Changing a minibinder against a Planctomycetota phosphatase

The surface the binder covered was made largely of loops, bordered by short stretches of helix and strand, and it mixed nonpolar side chains with charged groups and exposed backbone. It belonged to a dual specificity protein phosphatase family protein from Planctomycetota. All structures and outcomes here came from computation, and none from experiment.

Target sequence: MRKVEGYSLWLGNIGDMLNLTAVLDNEIRAIVDLAAEEPIPQITRDLIYHRFPLQDGAGNDSWLLDHAVSCVARLIAAGVPTLIYCSAGMSRTPAIGAAAIARTTNRELATTLRNVGRDGPTDVSPGLIADLQAILQ

Starting binder: DTAAYFRLADRSLREAEGFKSPNLRRAVRNQVRALRRYLRRVIAEGDLEAARRAVGFFPGFYRTVAEHDRR

Backbone model:
Amino acid sequence: MRKVEGYSLWLGNIGDMLNLTAVLDNEIRAIVDLAAEEPIPQITRDLIYHRFPLQDGAGNDSWLLDHAVSCVARLIAAGVPTLIYCSAGMSRTPAIGAAAIARTTNRELATTLRNVGRDGPTDVSPGLIADLQAILQ
Amino acid sequence: DTAAYFRLADRSLREAEGFKSPNLRRAVRNQVRALRRYLRRVIAEGDLEAARRAVGFFPGFYRTVAEHDRR
């Protein structure tokens, strides 16, 4: 997993949920699971767990995308240490994180996507970007 | 070295074919595919720093997945 600079927000992948060492070491309180294709992980009973089963790319239900973005935006605004993850951590994860920051800070999605991609690998599907841009208007 | 990463990725895919869990085999394939696409793009853009950071994420991921499959 990697931390987003300026926020109590981490971006990760399925590996971060197979071994909770980094979750515990970073004192993460909330887990946002975006991986529709992955099984529900084992978690400790002290973790706040949210699941929004997104597919990568275009075509996710707009209500589901909006709900996931709003969830992360509330967690960021409250200063709750949060891990977002999907399977690879390179598309859905940075996309939802960037959209939540954009909503919280009233900034353009393109700017926040660039910012979350600064310190690690991101390869966000163009169709997912388009769907998120429509939600944020 | 990015050539070293592409060799590591190929070996990891072959080893993952021996995994017990279909889900963990898929997770390795997904990670390798996504990271290869990213690396080709940033190398083509000339951003070797981004490429070096990205290759650093894979060994820890693979070790965690492989250890979990052995349980």
């Amino acid at each position: 997993m990697r931390k987003v600079e300026g926020y109590s927000l981490w971006l990760g992948n399925i590996g971060d949920m197979l071994n909770l060492t980094a979750v515990l070491d970073n004192e993460i309180r909330a887990i946002v699971d975006l991986a529709a294709e992955e099984p529900i992980p084992q978690i400790t009973r002290d973790l706040i767990y949210h699941r929004f089963p997104l597919q990568d790319g275009a075509g996710n239900d707009s209500w589901l995308l909006d709900h996931a973005v709003s969830c992360v935006a509330r967690l960021i605004a409250a200063g709750v240490p949060t891990l977002i993850y999907c399977s690879a951590g390179m598309s859905r994860t940075p996309a939802i994180g960037a959209a939540a920051i954009a909503r919280t800070t009233n900034r353009e999605l393109a700017t926040t996507l660039r910012n979350v991609g600064r310190d690690g690998p991101t390869d966000v599907s163009p169709g997912l970007i388009a769907d998120l841009q429509a939600i944020l208007q | 070295d990015t050539a070293a990463y592409f060799r590591l990725a190929d070996r990891s895919l072959r080893e993952a074919e021996g995994f017990k869990s279909p889900n963990l085999r898929r997770a390795v394939r997904n990670q390798v595919r996504a990271l290869r696409r990213y690396l080709r793009r940033v190398i083509a853009e000339g951003d070797l720093e981004a490429a070096r950071r990205a290759v650093g994420f894979f060994p820890g991921f693979y070790r965690t997945v492989a250890e979990h499959d052995r349980r």

The 71-residue binder met the target with its second and third helices. Every change was made in the binder, and each round was compared with the reference, meaning the best design up to that point.

Round 1. With Q to I at position 31 and Y to L at position 38, both in helix 2, predicted affinity declined. I31 lay against the target's A88, as glutamine had. L38 kept the target's M90 and P121 but traded T122 for D123, while the binder's L35 and A54 lost touch with P121 and its N30 lost a hydrogen bond to S87. A smaller side chain may have supported this patch less well. Neither change was kept.

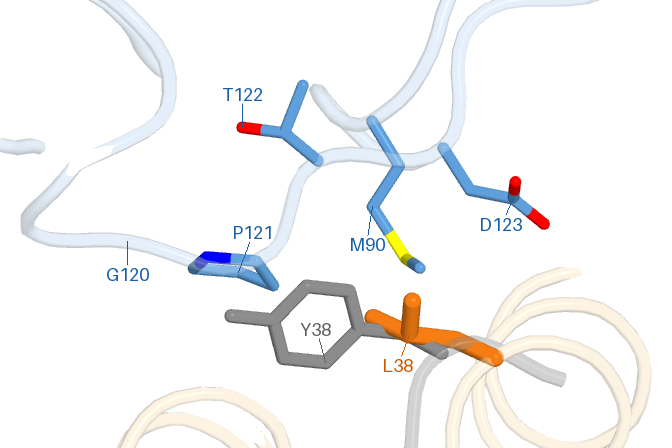
Y to L at position 38 beside target M90, P121, T122 and D123, with the old side chain gray, the new one orange and target residues blue. Each close-up shows one of several predicted models, with close polar atoms joined by dashes; a bond that most other predictions lack is treated as absent in the text.

Round 2. Y to W at position 38 and F to V at position 61 gave a variant predicted to bind far worse, and it was dropped. No reliable placement on the target emerged. Y38 had rested on the target's M90, P121 and T122, and F61, in helix 3, on its N13, I14 and G15. Tryptophan may have crowded one patch, or valine underfilled the other.

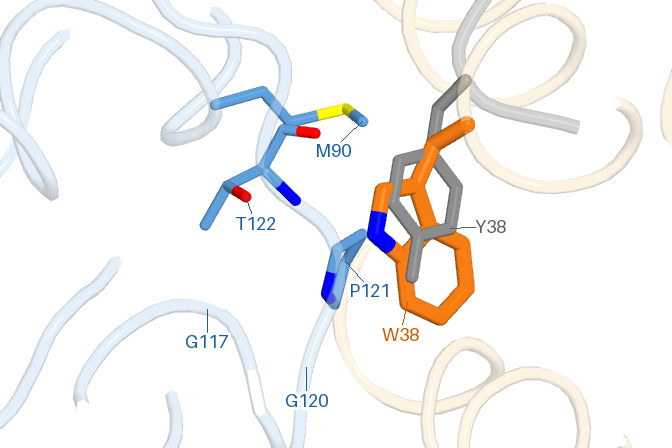
Y to W at position 38, with target M90, G117, P121 and T122.

Round 3. N to Q at position 23 and F to Y at position 57 left predicted binding on par with the reference. Q23, in helix 2, stayed on the target's P39 and added a hydrogen bond to E38, but the binder lost others to the target's E37 and S87. Y57, in helix 3, covered the target's R2 and P121 as phenylalanine had. Gains and losses may have cancelled, and the reference stood.

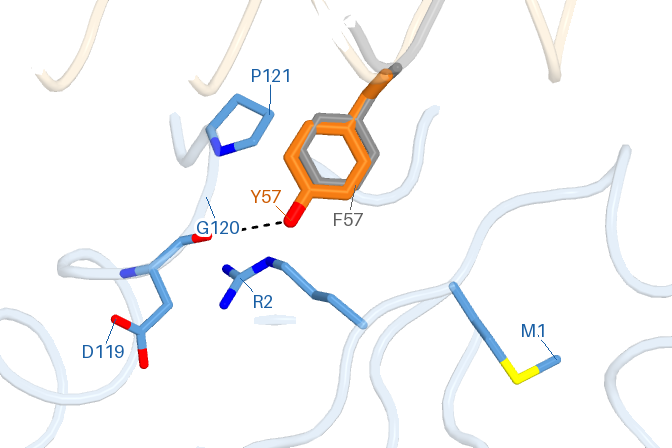
F to Y at position 57, with target M1, R2 and P121.

Round 4. For R to Q at position 41 and R to L at position 53, computed affinity fell sharply. R41, in helix 2, had hydrogen-bonded to the backbone of the target's T122, and R53, in helix 3, to that of R118. Glutamine has less reach and leucine's side chain cannot donate such a bond, though the model's pose was too uncertain to show which mattered. Both arginines were retained.

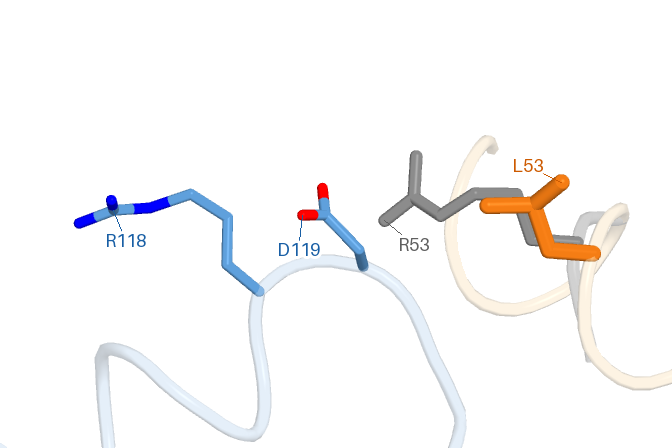
R to L at position 53, laid onto the earlier design's pose, with target R118 and D119.

Round 5. After D to G at position 1 and R to W at position 26, the binder was predicted to hold the target better. Position 1, in a loop, made no lasting contact either way. In helix 2, R26 had formed a salt bridge with the target's E38 and a hydrogen bond to the E37 backbone; W26 instead packed against E37 and S87. The binder's Q31 also gained a hydrogen bond to the target's A88 backbone. The broad ring was the likelier contributor, though it was not tested alone. Both changes entered the reference.

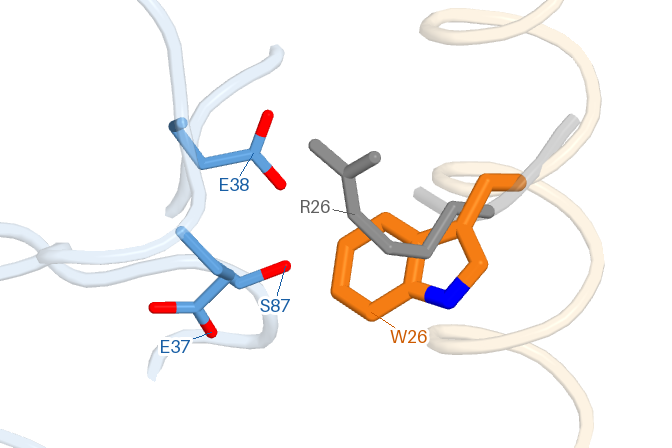
R to W at position 26, with target E37, E38 and S87.

Round 6. Q to Y at position 31 and D to E at position 69 yielded a binder expected to be tighter than the reference. Y31 gave up the hydrogen bond to the target's A88 but spanned both A88 and M90, plausibly because an aromatic face suits methionine. Meanwhile the binder's Y38 left the target's M90, and its F61 left G15. Position 69, in helix 3, had no stable contact before or after. Both changes were carried forward.

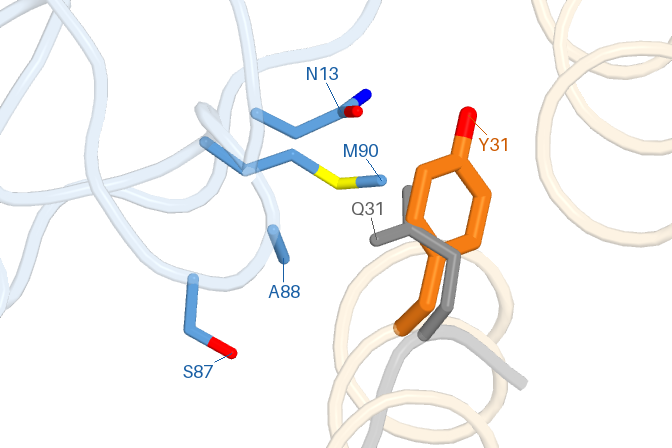
Q to Y at position 31, with target N13, S87, A88 and M90.

Round 7. With F to P at position 57 and T to M at position 64, predicted affinity dropped steeply. F57 had covered the target's R2, G120 and P121, and T64 had touched G15. The variant found no dependable pose and was discarded. Proline lacks a backbone hydrogen-bond donor and may have distorted helix 3, or methionine may have been too bulky.

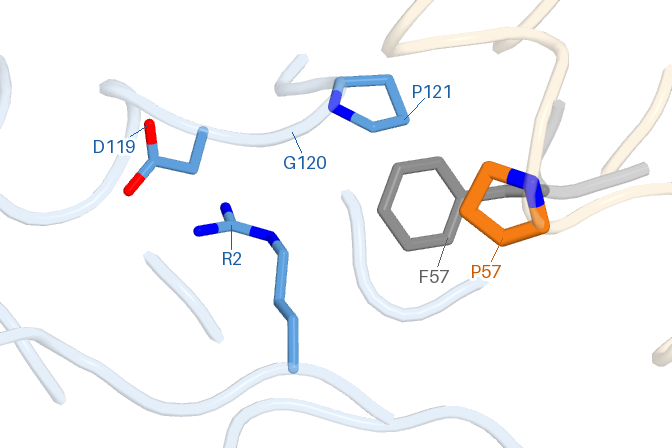
F to P at position 57, laid onto the earlier design's pose, with target R2, G120 and P121.

Round 8. R to E at position 41 and F to D at position 61 were predicted to make binding much worse, and neither was kept. The model could not place this variant with confidence. R41 had bonded to the target's T122 backbone and paired with D123, which glutamate would tend to repel. Aspartate put a charge where F61 had packed against the target's N13.

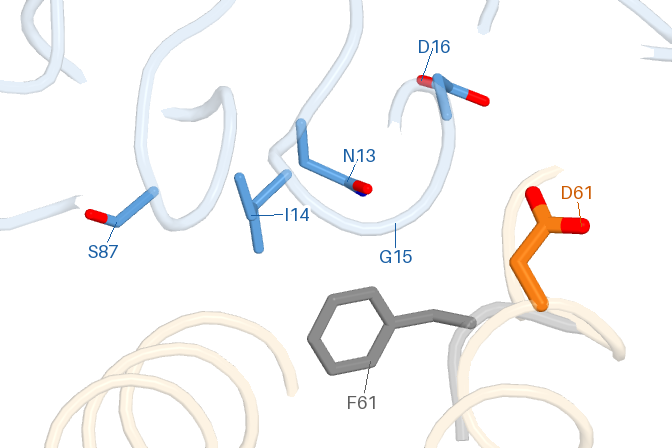
F to D at position 61, with target N13, I14, G15 and D16.

Round 9. F to E at position 57 and P to V at position 59 produced a binder modelled as tighter than the reference. E57 exchanged the ring's packing on the target's R2, G120 and P121 for a hydrogen bond to the M1 backbone. Position 59 had no regular contact, but removing a proline may have steadied helix 3. The binder's N23 shifted from the target's E38 to E37, its A27 shifted from I14 to S87, and its Y31 left A88. This variant became the reference.

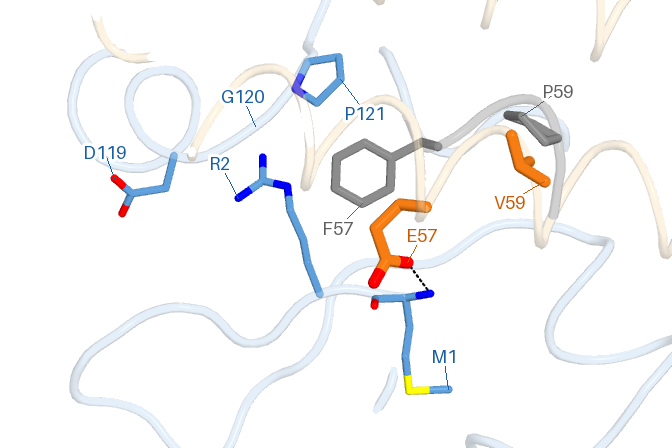
F to E at position 57 and P to V at position 59, with target M1, R2 and P121.

Round 10. For A to R at position 54 and V to D at position 65, both in helix 3, computed affinity declined greatly. No trustworthy pose was found. A54 had sat against the target's P121, perhaps leaving no room for arginine. V65 had grazed the target's I14, G15 and L18, a nonpolar patch with little to offer a carboxylate. The reference stayed.

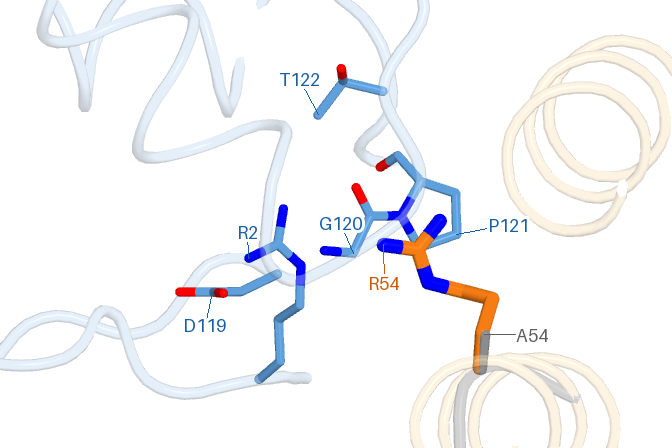
A to R at position 54, laid onto the earlier design's pose, with target R2, G120, P121 and T122.

Round 11. With R to N at position 37 and V to L at position 65, the binder was predicted to bind about as well as before. The binder's R37, in helix 2, had paired with the target's D123 and bonded to the T122 backbone; asparagine did neither. L65 only brushed the target's I14, G15 and L18, like valine. The arginine's bonds therefore seemed dispensable, but the reference was not replaced.

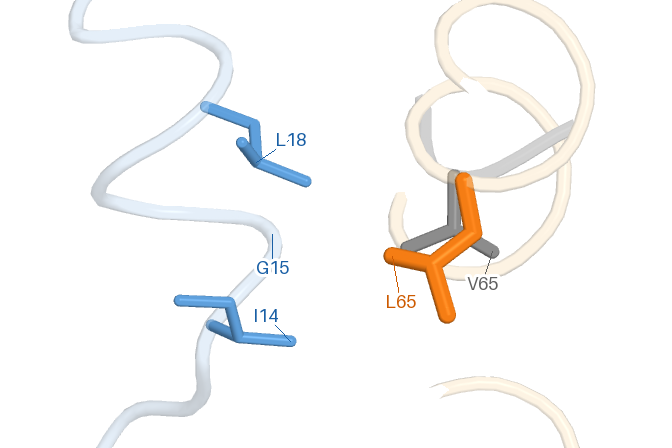
V to L at position 65, with target I14, G15 and L18.

Round 12. R to Q at position 41 and V to F at position 65 gave a binder expected to be far looser than the reference. F65 packed more fully on the target's I14, G15 and L18, and the binder's Y38 gained a hydrogen bond to the R118 backbone. However, Q41 lost arginine's bond to the target's G117 backbone, and the binder's E57 let go of M1. Losing R41, as in rounds 4 and 8, was the recurring suspect. The variant was set aside.

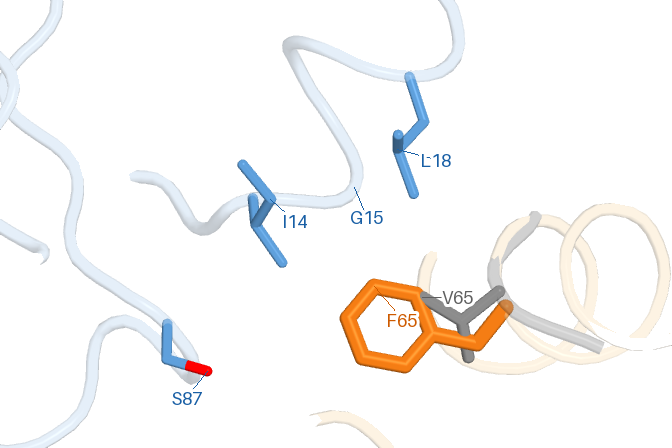
V to F at position 65, with target I14, G15, L18 and S87.

Round 13. For E to Q at position 57 and V to L at position 65, predicted affinity held steady. Q57 lost the hydrogen bond to the target's M1 and only skimmed M1 and R2, and the binder's A54 left P121. L65 again lightly touched the target's I14, G15 and L18. Neither the charge at position 57 nor its bond appeared essential. The reference remained.

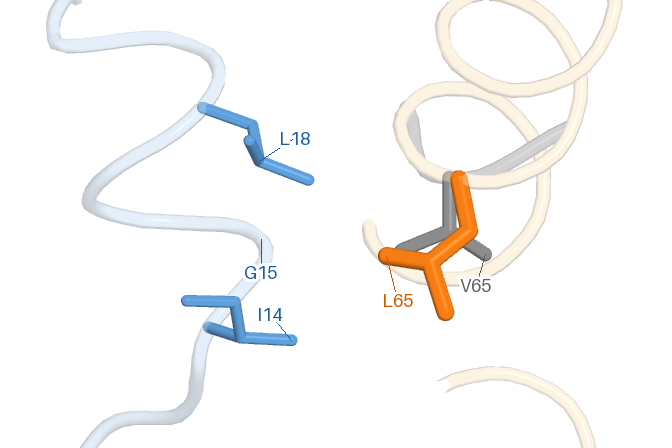
V to L at position 65, with target I14, G15 and L18.

Round 14. L to R at position 35 and E to D at position 57 led to far worse predicted binding. In helix 2, L35 had just reached the target's P121; R35 packed on M90 and P121 and bonded to the A88 backbone. The shorter D57 lost the target's M1. The binder shifted, its N23 and A27 leaving the target's E37 and S87. Confining a long, charged side chain here may have cost more than its contacts returned. Neither change survived.

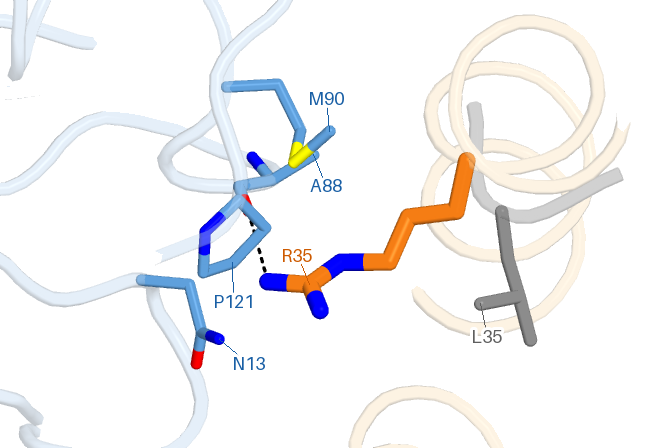
L to R at position 35, the old binder laid onto the new pose, with target A88, M90 and P121.

Round 15. A to E at position 27 and H to K at position 68 made a binder modelled as looser than the reference. In helix 2, A27 had fitted against the target's S87 and A88, whereas E27 brought its negative charge near the target's E37, with which the binder's N23 lost contact. In helix 3, K68 traded histidine's packing on the target's L18 for a salt bridge to E38. Repulsion plausibly outweighed that gain, and both changes were dropped.

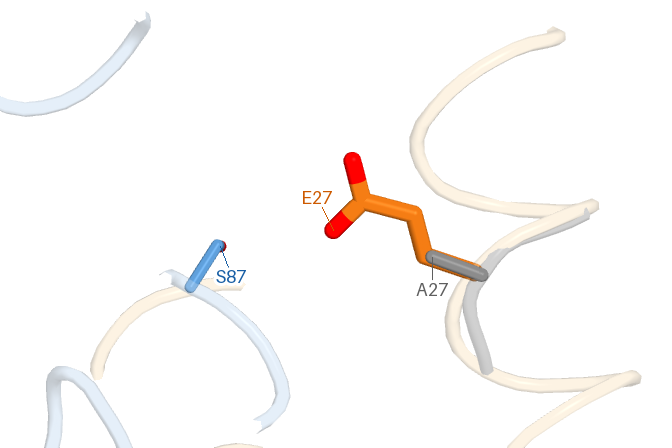
A to E at position 27, the old binder laid onto the new pose, with target S87.

Round 16. With A to N at position 34 and E to F at position 57, computed affinity decreased. A34, in helix 2, had nestled among the target's M90, P121 and T122; N34 touched A88 and M90 instead, and the binder shifted. F57 returned to the target's R2 and P121 without the bond to M1. Asparagine may have been too large and polar, although this change also undid part of round 9. The reference was kept.

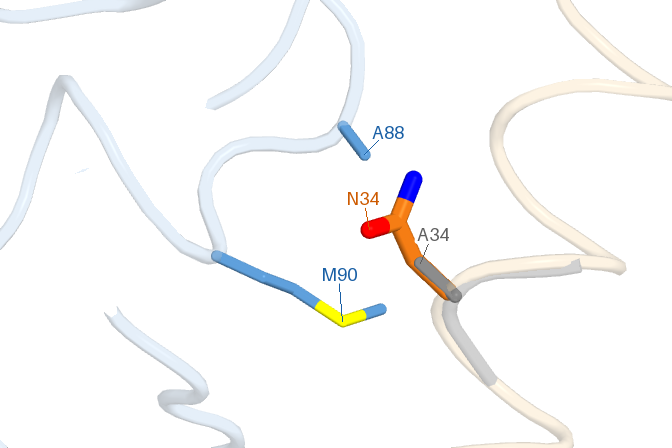
A to N at position 34, the old binder laid onto the new pose, with target A88 and M90.

Round 17. After R to P at position 37 and E to Q at position 57, the binder was predicted to bind about the same. Proline lost the bonds to the target's T122 and D123, Q57 scarcely reached its M1 and R2, and the binder's A54 left P121. This echoed rounds 11 and 13, though the contacts did not explain why helix 2 tolerated a proline. The reference stood.

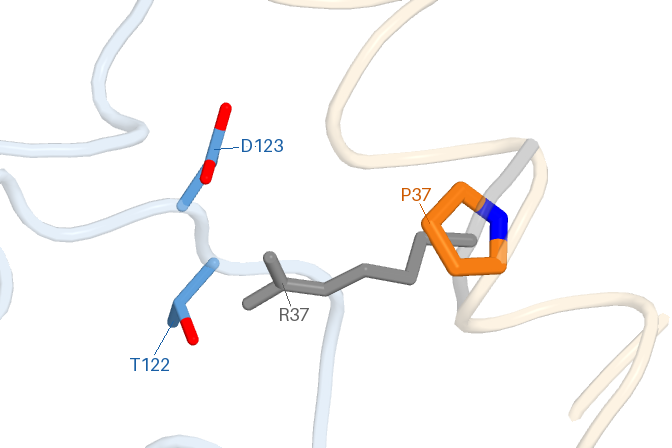
R to P at position 37, with target T122 and D123.

The best design overall came from round 9. It carried G1, W26, Y31, E57, V59 and E69, had a confidently modelled interface, and was predicted to bind far better than the start.

Final binder: GTAAYFRLADRSLREAEGFKSPNLRWAVRNYVRALRRYLRRVIAEGDLEAARRAVGEFVGFYRTVAEHERR

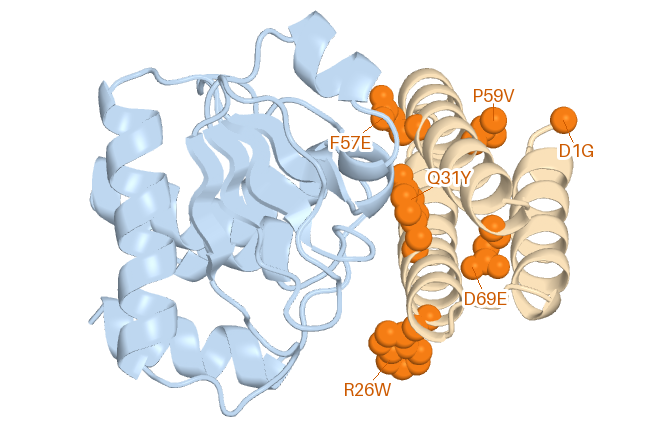
The whole final complex, with the target pale blue, the binder pale orange and side chains that differ from the start as orange spheres.

Because changes came in pairs, the preference at any one position remained an inference. In helix 2, the predictions favored aromatic residues at position 31, on the target's M90, and at position 38, along its D119, G120 and P121. They favored small side chains at binder positions 27, 34 and 54, which fitted against the target's S87 and A88, its M90 to P121 patch, and P121 respectively. Every variant lacking R41, which finally bonded to the target's G117 backbone, was predicted to be far weaker, whereas the binder's R37 was replaceable. The binder's N23 held the target's E37 backbone. W26 arrived with a predicted gain but was not among the final design's main contacts.

In helix 3, the predictions favored glutamate or glutamine at position 57, near the target's M1, and a residue other than proline at position 59. They favored keeping F61 on the target's N13, T64 and H68 by its L18, and valine or leucine at position 65. They argued against an acidic residue near the target's E37, against charge at binder positions 35, 61 and 65, against enlarging the alanines at the interface, and against proline at position 57.